Editing a minibinder against a bacterial DUF1064 protein

The target was a bacterial DUF1064 domain-containing protein, possibly a single domain of it. Its site consisted mostly of helices, with strands alongside, and mixed nonpolar side chains with charged and polar ones.

Target sequence: MSQRVYEDVGRGRYDINGKEMFFRSKWEANYALYLDFLVKQKQIKKWAYEEDTFIFDKIKFGTRSYKPDFKVYNEDKNFEYHEVKGHMTARSKTQIKRMAKYYPDIKLIIIDEDIYEDIKKKLGKMLKFY

Starting binder, 64 residues: MSLAEKVEEFMKDMSPEARRKIKEVVKELRKAGIKSIEEIERFIRNKLQSSLIARLLIVVLKMQ

Structure prediction before any mutation:
């Protein structure tokens, strides 16, 4: 059975340091553990899951909105979005291109497999990644 | 272990892109004459705040 079929298997409820939260994948849940650790290490101020939706109202076809996985708040009310993608699809590439075109001042950072695995190698055991 | 040795250990099992990024960071640190963990953290926060790999480096170095 391929990994793409099992991506939905990781969808569900996870414990994030004593708080039960719903995530659409295991990778998202593990990334939340990492972000929460960054808060504790004072590297970021706070984070939120699926807090904002961006609308692309100048397009007529295809996906007209996009909801980034995470909003990450830095000091002085600065923020950025992180999208956790274990697999870059044509749709994901389109959404990234649309964000760059229609919201050029919005910082969107893609957490691909290489970055995710680098984080997991250094912190996954300590943070008890699922 | 020296700071330089800690950075080498940090990057040895990481992705090629991460190693390339860390080598760029090291070059900038050498150019600026920075040698302490506190100075490295301040430099990265000020110049490389959105760098995911540089942020991971800071966190790992501070745990040691």
């Amino acid at each position: 059975m391929s990994q793409r079929v099992y991506e939905d298997v990781g969808r569900g409820r996870y414990d994030i340091n004593g708080k039960e939260m719903f995530f659409r994948s295991k990778w998202e849940a593990n990334y939340a553990l990492y972000l929460d650790f960054l808060v504790k290490q004072k590297q970021i101020k706070k984070w939120a899951y699926e807090e904002d939706t961006f609308i692309f109202d100048k397009i007529k076809f295809g996906t007209r909105s996009y909801k980034p996985d995470f909003k990450v708040y830095n000091e002085d009310k600065n923020f950025e979005y992180h999208e956790v993608k274990g697999h870059m699809t044509a749709r994901s590439k389109t959404q990234i291109k649309r964000m760059a075109k229609y919201y050029p001042d919005i910082k969107l950072i893609i957490i691909d497999e290489d970055i995710y695995e680098d984080i997991k190698k250094k912190l996954g055991k300590m943070l008890k990644f699922y | 272990m020296s700071l330089a040795e800690k950075v080498e250990e940090f990057m040895k099992d990481m992705s090629p892109e991460a190693r390339r990024k860390i080598k760029e960071v090291v070059k900038e640190l050498r150019k600026a004459g920075i040698k302490s963990i506190e100075e490295i953290e301040r430099f990265i926060r000020n110049k490389l705040q959105s760098s995911l790999i540089a942020r991971l480096l800071i966190v790992v170095l501070k745990m040691q």

At the start, the binder's fourth helix laid Leu52, Leu56, Val59 and Met63 across a nonpolar surface that included target Phe37, Ile115, Ile119 and Leu123. Its first helix and the following loop met target Asp114, Asp118, Lys121 and Lys122. All structures and changes in binding described here were predicted by computation, not observed. In each step, a script edited the current lead, meaning the best design so far.

Step 1, R45E+K62R, was predicted to diminish binding. Binder Arg45 had hydrogen-bonded to the backbone of target Lys42, whereas glutamate found no lasting partner. Position 62 stayed peripheral, so the lost bond seemed the likelier cause.

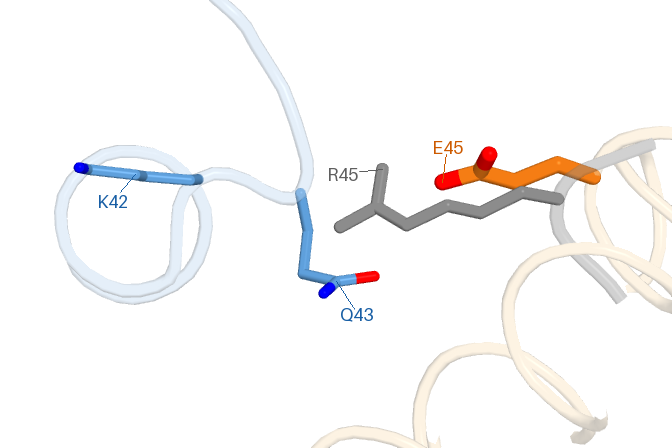
R45E beside target Lys42 and Gln43, with the old side chain gray, the new one orange and target residues blue. The close-ups each come from a single predicted structure, whose polar contacts are dashed; the description keeps to bonds found in a majority of the models.

In step 2, E9Q+Q49K+L56H, the modelled interface deteriorated sharply. Leu56 had nestled among target Ile119, Lys122 and Leu123. Histidine kept only Ile119 of these and hydrogen-bonded to target Asp118, while binder Asp13 lost its salt bridge to Lys122. Positions 9 and 49 made little contact, suggesting that a polar ring was a poor substitute for leucine.

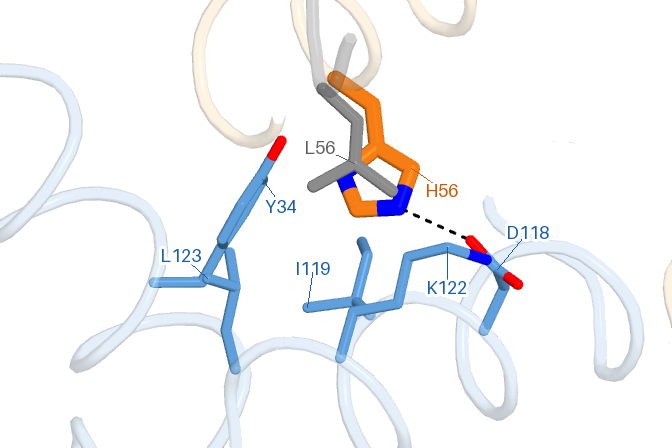
L56H among target Tyr34, Asp118, Ile119, Lys122 and Leu123.

Step 3, M14R+Q49H+R55Y, gave a much poorer predicted binder. Met14 had rested against target Asp118 and Lys122, and Arg55 against target Leu38. The variant could not be placed reliably, so there were no new contacts to explain the result.

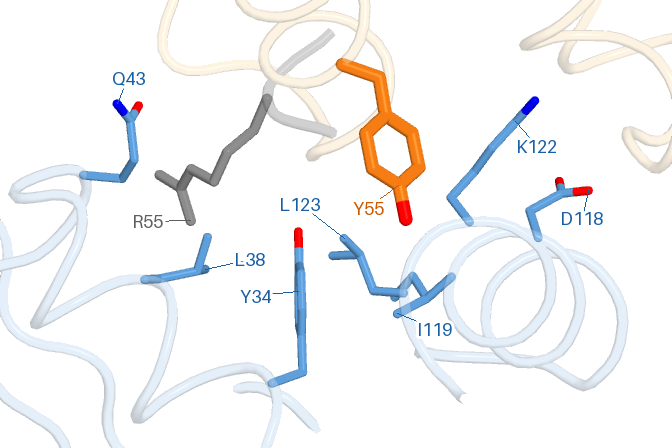
R55Y superimposed on the earlier design's pose, near target Tyr34, Leu38 and Gln43.

E41A+S50A, in step 4, was predicted to be strongly deleterious. The alanines removed Glu41's hydrogen bond to target Gln43 and Ser50's glancing contact with the target's strands. Binder Arg45 also let go of target Lys42, so weaker polar anchoring may have been responsible.

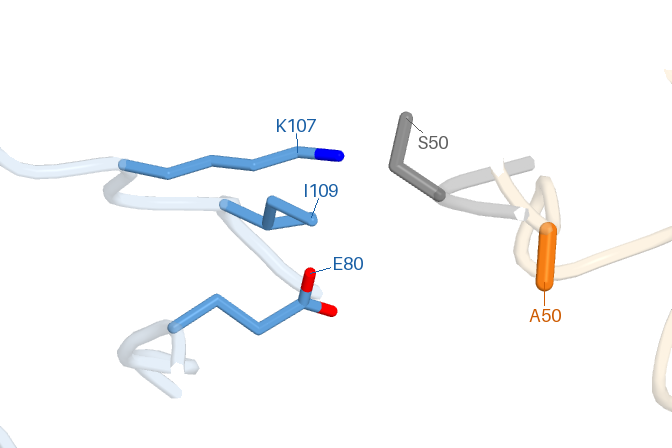
S50A near target Glu80, Lys107 and Ile109.

Step 5, M14Y+L52G+L56Q, was predicted to diminish binding greatly, and no dependable complex emerged. Leu52 had covered target Ile109, Ile111 and Ile115. Removing that side chain while making position 56 polar probably stripped away much of the nonpolar face, though Tyr14 may have contributed.

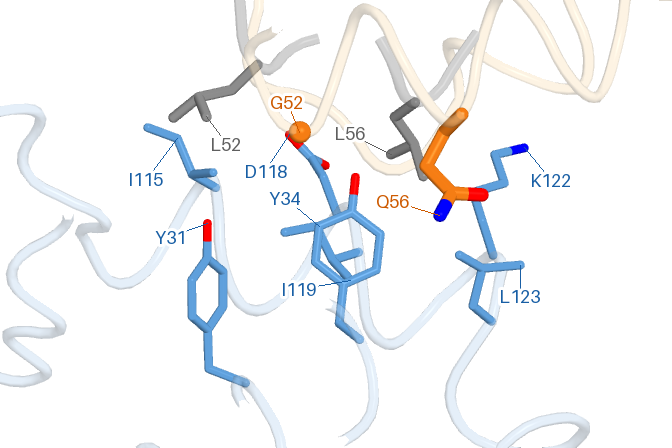
L52G+L56Q overlaid on the earlier design's pose, with target Tyr31, Ile115, Ile119 and Leu123.

With S50N+M63L in step 6, the modelled interface improved, and the variant became the current lead. Leu63 kept methionine's contacts with target Phe37 and Met126 but not Leu123, and Asn50 had no steady partner. Binder Arg55 traded target Leu38 for a hydrogen bond to Asn74 and a salt bridge with Glu80, perhaps offsetting the loss of the earlier hydrogen bonds from binder Glu41 and Arg45. Neither edit was tested alone.

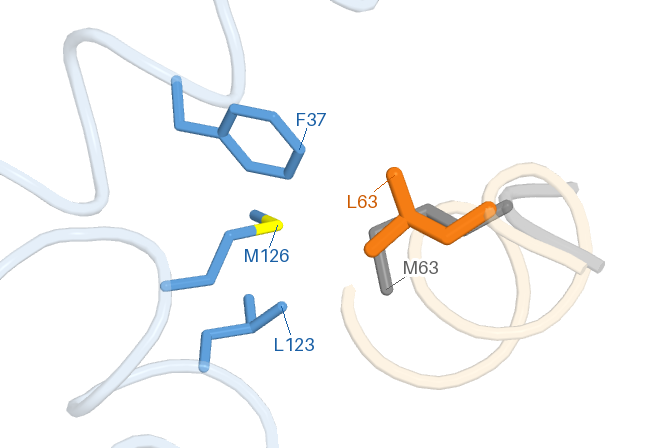
M63L against target Phe37, Leu123 and Met126.

Step 7, S15E+E41R+L63Y, produced a far poorer predicted binder. Serine's hydroxyl had bonded to target Asp118; glutamate instead put negative charge beside Asp114 and Asp118, plausibly outweighing its new salt bridge to target Lys121. Tyr63 also lost leucine's contact with target Phe37.

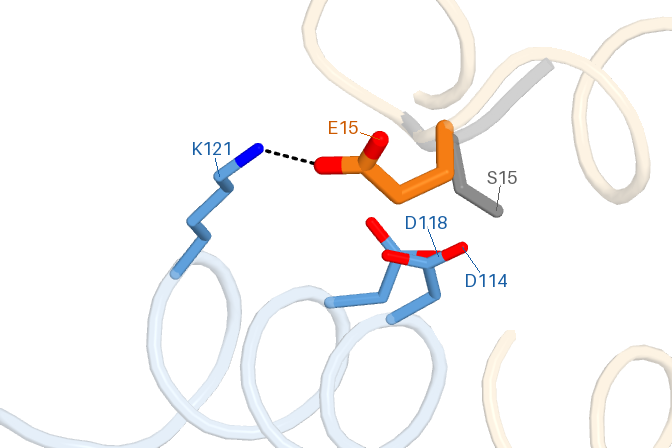
S15E beside target Asp114, Asp118 and Lys121.

M14L+S15K+L52V, in step 8, was predicted to boost binding and was carried forward. Lys15 kept the backbone hydrogen bond to target Asp118 and lay against both Asp114 and Asp118, where positive charge may have helped. Leu14 retained only target Asp118, and Val52 only Ile115, while binder Asp13 and Arg55 gained packing against target Lys121 and Ile44, respectively. The credit could not be divided.

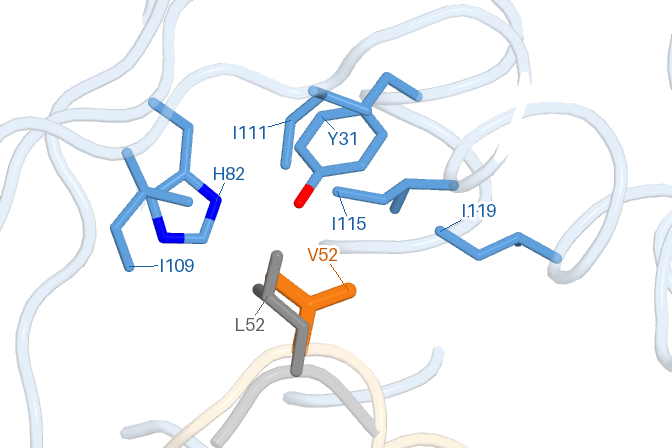
L52V near target Ile109, Ile111, Ile115 and Ile119.

Step 9, E24K+K31E+I40F, was predicted to be neutral and was not kept. None of these positions, in the binder's second and third helices, engaged the target before or after, which probably explained why even charge reversals made little difference.

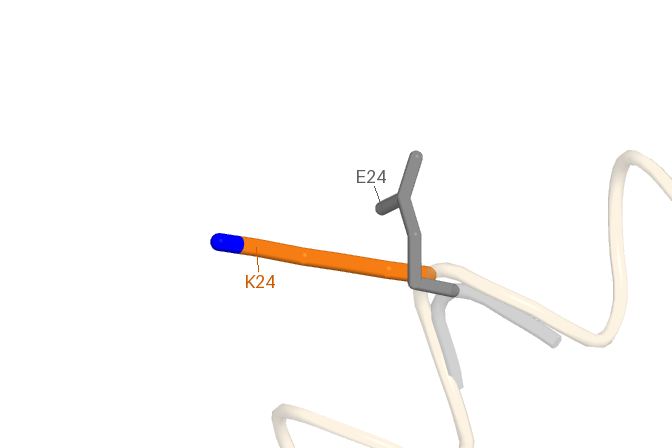
E24K, with no target residue close enough to draw.

After F10I+L14F+A18L in step 10, the modelled interface deteriorated. Ile10 preserved the backbone hydrogen bond to target Lys122 but lost phenylalanine's packing against it. Phe14 now reached that lysine and Leu18 reached target Asp118, but these additions apparently did not compensate. Binder Leu56 also slipped off Lys122.

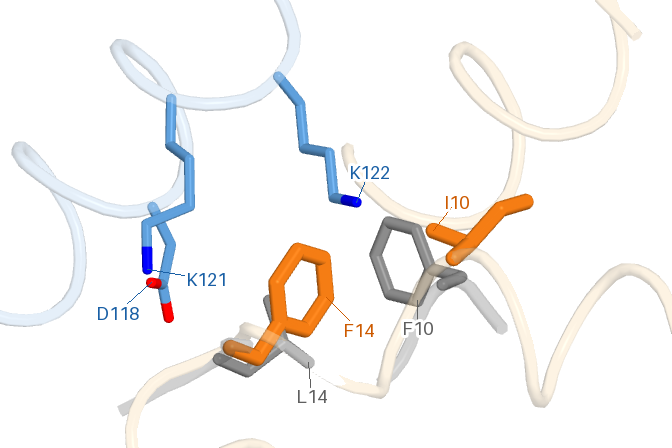
F10I+L14F beside target Asp118, Lys121 and Lys122.

Step 11, E41S+Q49K+R55S, was predicted to be highly deleterious. Ser55 exchanged arginine's bonds to target Asn74 and Glu80 for hydrogen bonds to Gln43. Position 41 lost its faint contact, Lys49 only grazed target Lys107, and binder Lys15 came away from target Asp118. With changes so scattered, no single cause stood out.

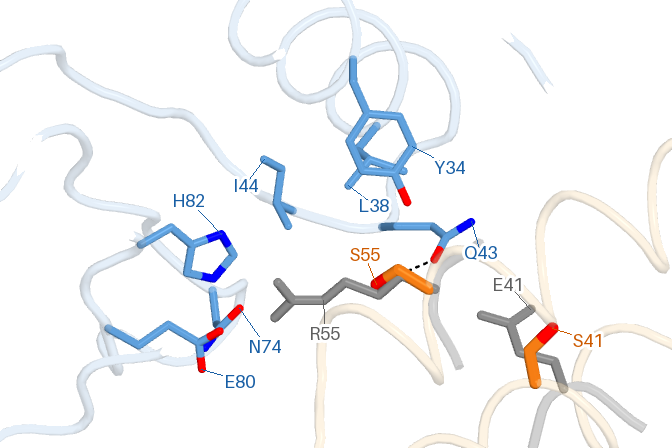
E41S+R55S with target Leu38, Gln43, Asn74 and Glu80.

Step 12, A18T+L56G+L63I, yielded a much poorer predicted binder whose position on the target was uncertain. Leu56 had touched target Asp118, Ile119, Lys122 and Leu123. Glycine cannot fill that space and tends to destabilize helices, making it the likeliest culprit.

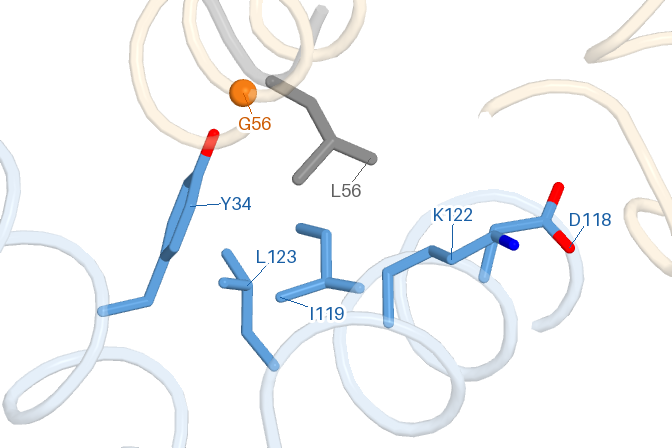
L56G among target Tyr34, Asp118, Ile119, Lys122 and Leu123.

F10L+E41L+R45F, in step 13, was predicted to diminish binding severely, again without a trustworthy arrangement. It removed the ring that had leaned on target Lys122 and the arginine that had bonded to target Gln43. Either loss could have mattered, as could replacing Glu41 with a nonpolar residue.

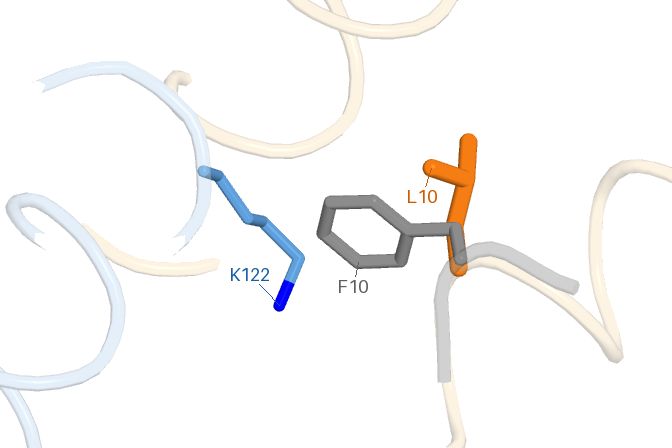
F10L beside target Lys122.

In step 14, F10M+K15V+R55K, the modelled interface deteriorated markedly. Met10 held target Lys122 only by a backbone hydrogen bond, and Lys55 did not reproduce arginine's bonds to target Asn74 and Glu80. Val15 kept lysine's contacts but offered no charge to complement the target's aspartates.

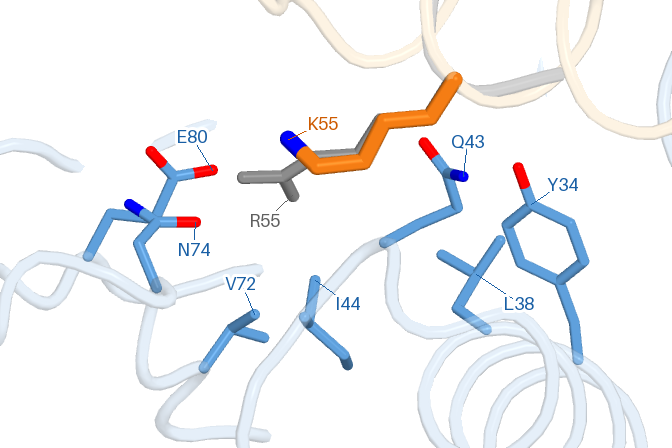
R55K near target Leu38, Gln43, Ile44, Asn74 and Glu80.

Step 15, K15S+R45K+V52P, left predicted binding about unchanged, and the current lead stayed. Ser15 restored a side-chain hydrogen bond to target Asp118, and Pro52 extended from target Ile115 to Ile109 and Ile111. Conversely, Lys45 lost the bond to target Gln43, and binder Asp13 its salt bridge to target Lys122. Gains and losses may have cancelled.

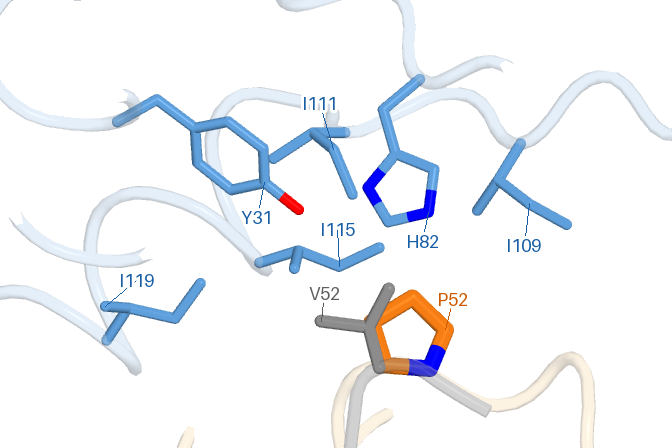
V52P near target Ile109, Ile111 and Ile115.

Step 16, E9S+L14I+K15R, was predicted to be strongly deleterious. The contacts did not explain this: Ser9 still brushed target Lys122, Ile14 still met target Asp118, and Arg15 gave up packing on that aspartate but gained a salt bridge with target Asp114.

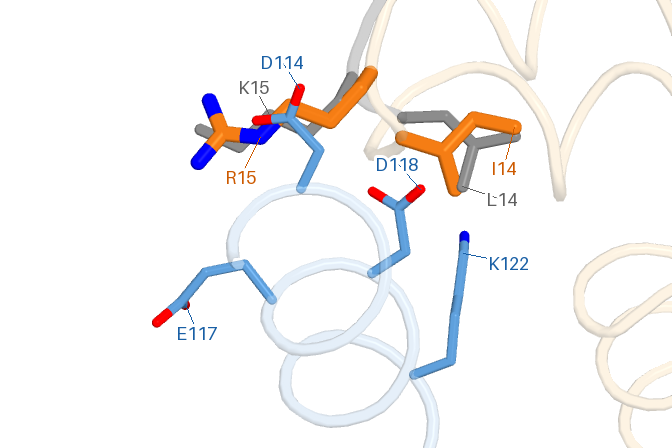
L14I+K15R beside target Asp114, Glu117, Asp118 and Lys122.

I40F+R55S+L61I, in step 17, gave a better predicted binder that became the current lead. Ser55 kept target Leu38 while giving up Ile44, Asn74 and Glu80, and positions 40 and 61 remained off the interface. Binder Leu56 gained a backbone hydrogen bond to target Tyr34, and Val60 settled against target Lys122 and Leu123, suggesting a better-seated helix. R55S had also appeared in step 11, so the accompanying edits evidently mattered.

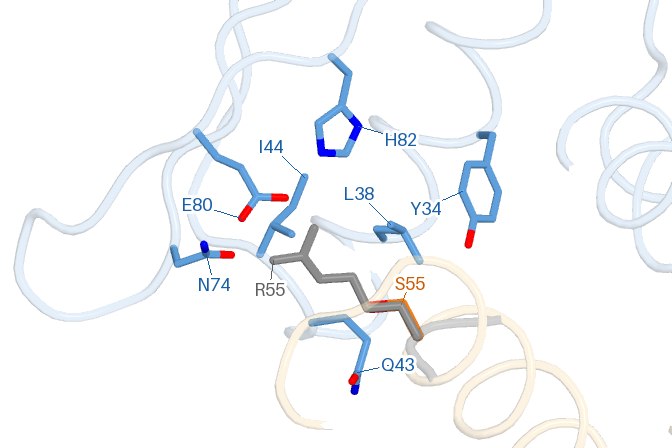
R55S near target Tyr34, Leu38, Ile44, Asn74 and Glu80.

Step 18, F10L+L14F+V52I, was predicted to diminish binding. Leu10 scarcely reached target Lys122, although Phe14 picked up contact there, and Ile52 shifted from target Ile115 to Ile109 and Ile111. Binder Glu41 also lost a hydrogen bond to target Gln43. As in step 10, a ring at position 14 seemed unable to replace one at position 10.

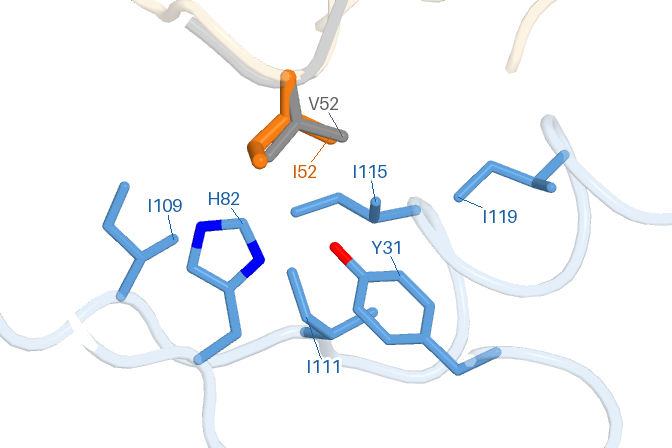
V52I near target Ile109, Ile111 and Ile115.

The best design overall came from step 17. It carried M14L+S15K+I40F+S50N+L52V+R55S+L61I+M63L and was a far better predicted binder than the start, with a confidently modelled interface.

Final sequence: MSLAEKVEEFMKDLKPEARRKIKEVVKELRKAGIKSIEEFERFIRNKLQNSVIASLLIVVIKLQ

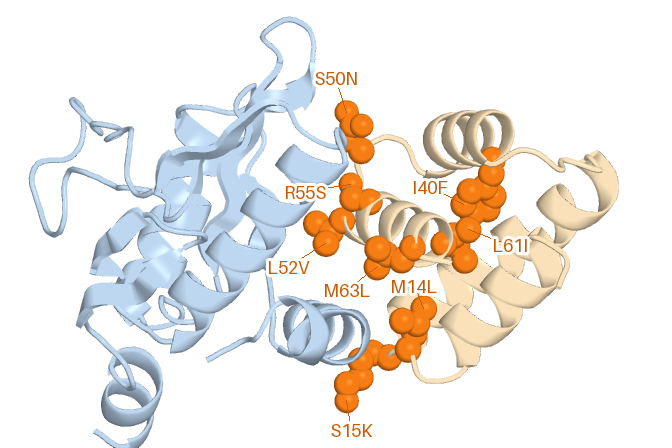
The final complex, with the target pale blue, the binder pale orange and side chains that differ from the start as orange spheres.

For this target, the predictions favored a nonpolar helical face centered on binder Leu56, set against target Ile119, Lys122 and Leu123 and supported by binder Val59 and Val60. Leucine at position 63 suited target Phe37 and Met126, while position 52 accommodated leucine, valine or proline against target Ile115. Arginine's salt bridge from position 55 was dispensable in at least one setting.

Around that face, the predictions favored binder Phe10 and Asp13 at target Lys122, Leu14 with lysine or serine at position 15 beside the target's aspartates, and binder Glu41 and Arg45 near target Gln43. They disfavored glycine or polar residues at 56, negative charge at 15, and every variant that replaced Phe10 or Glu41. Since edits always came in groups, these preferences remained inferences.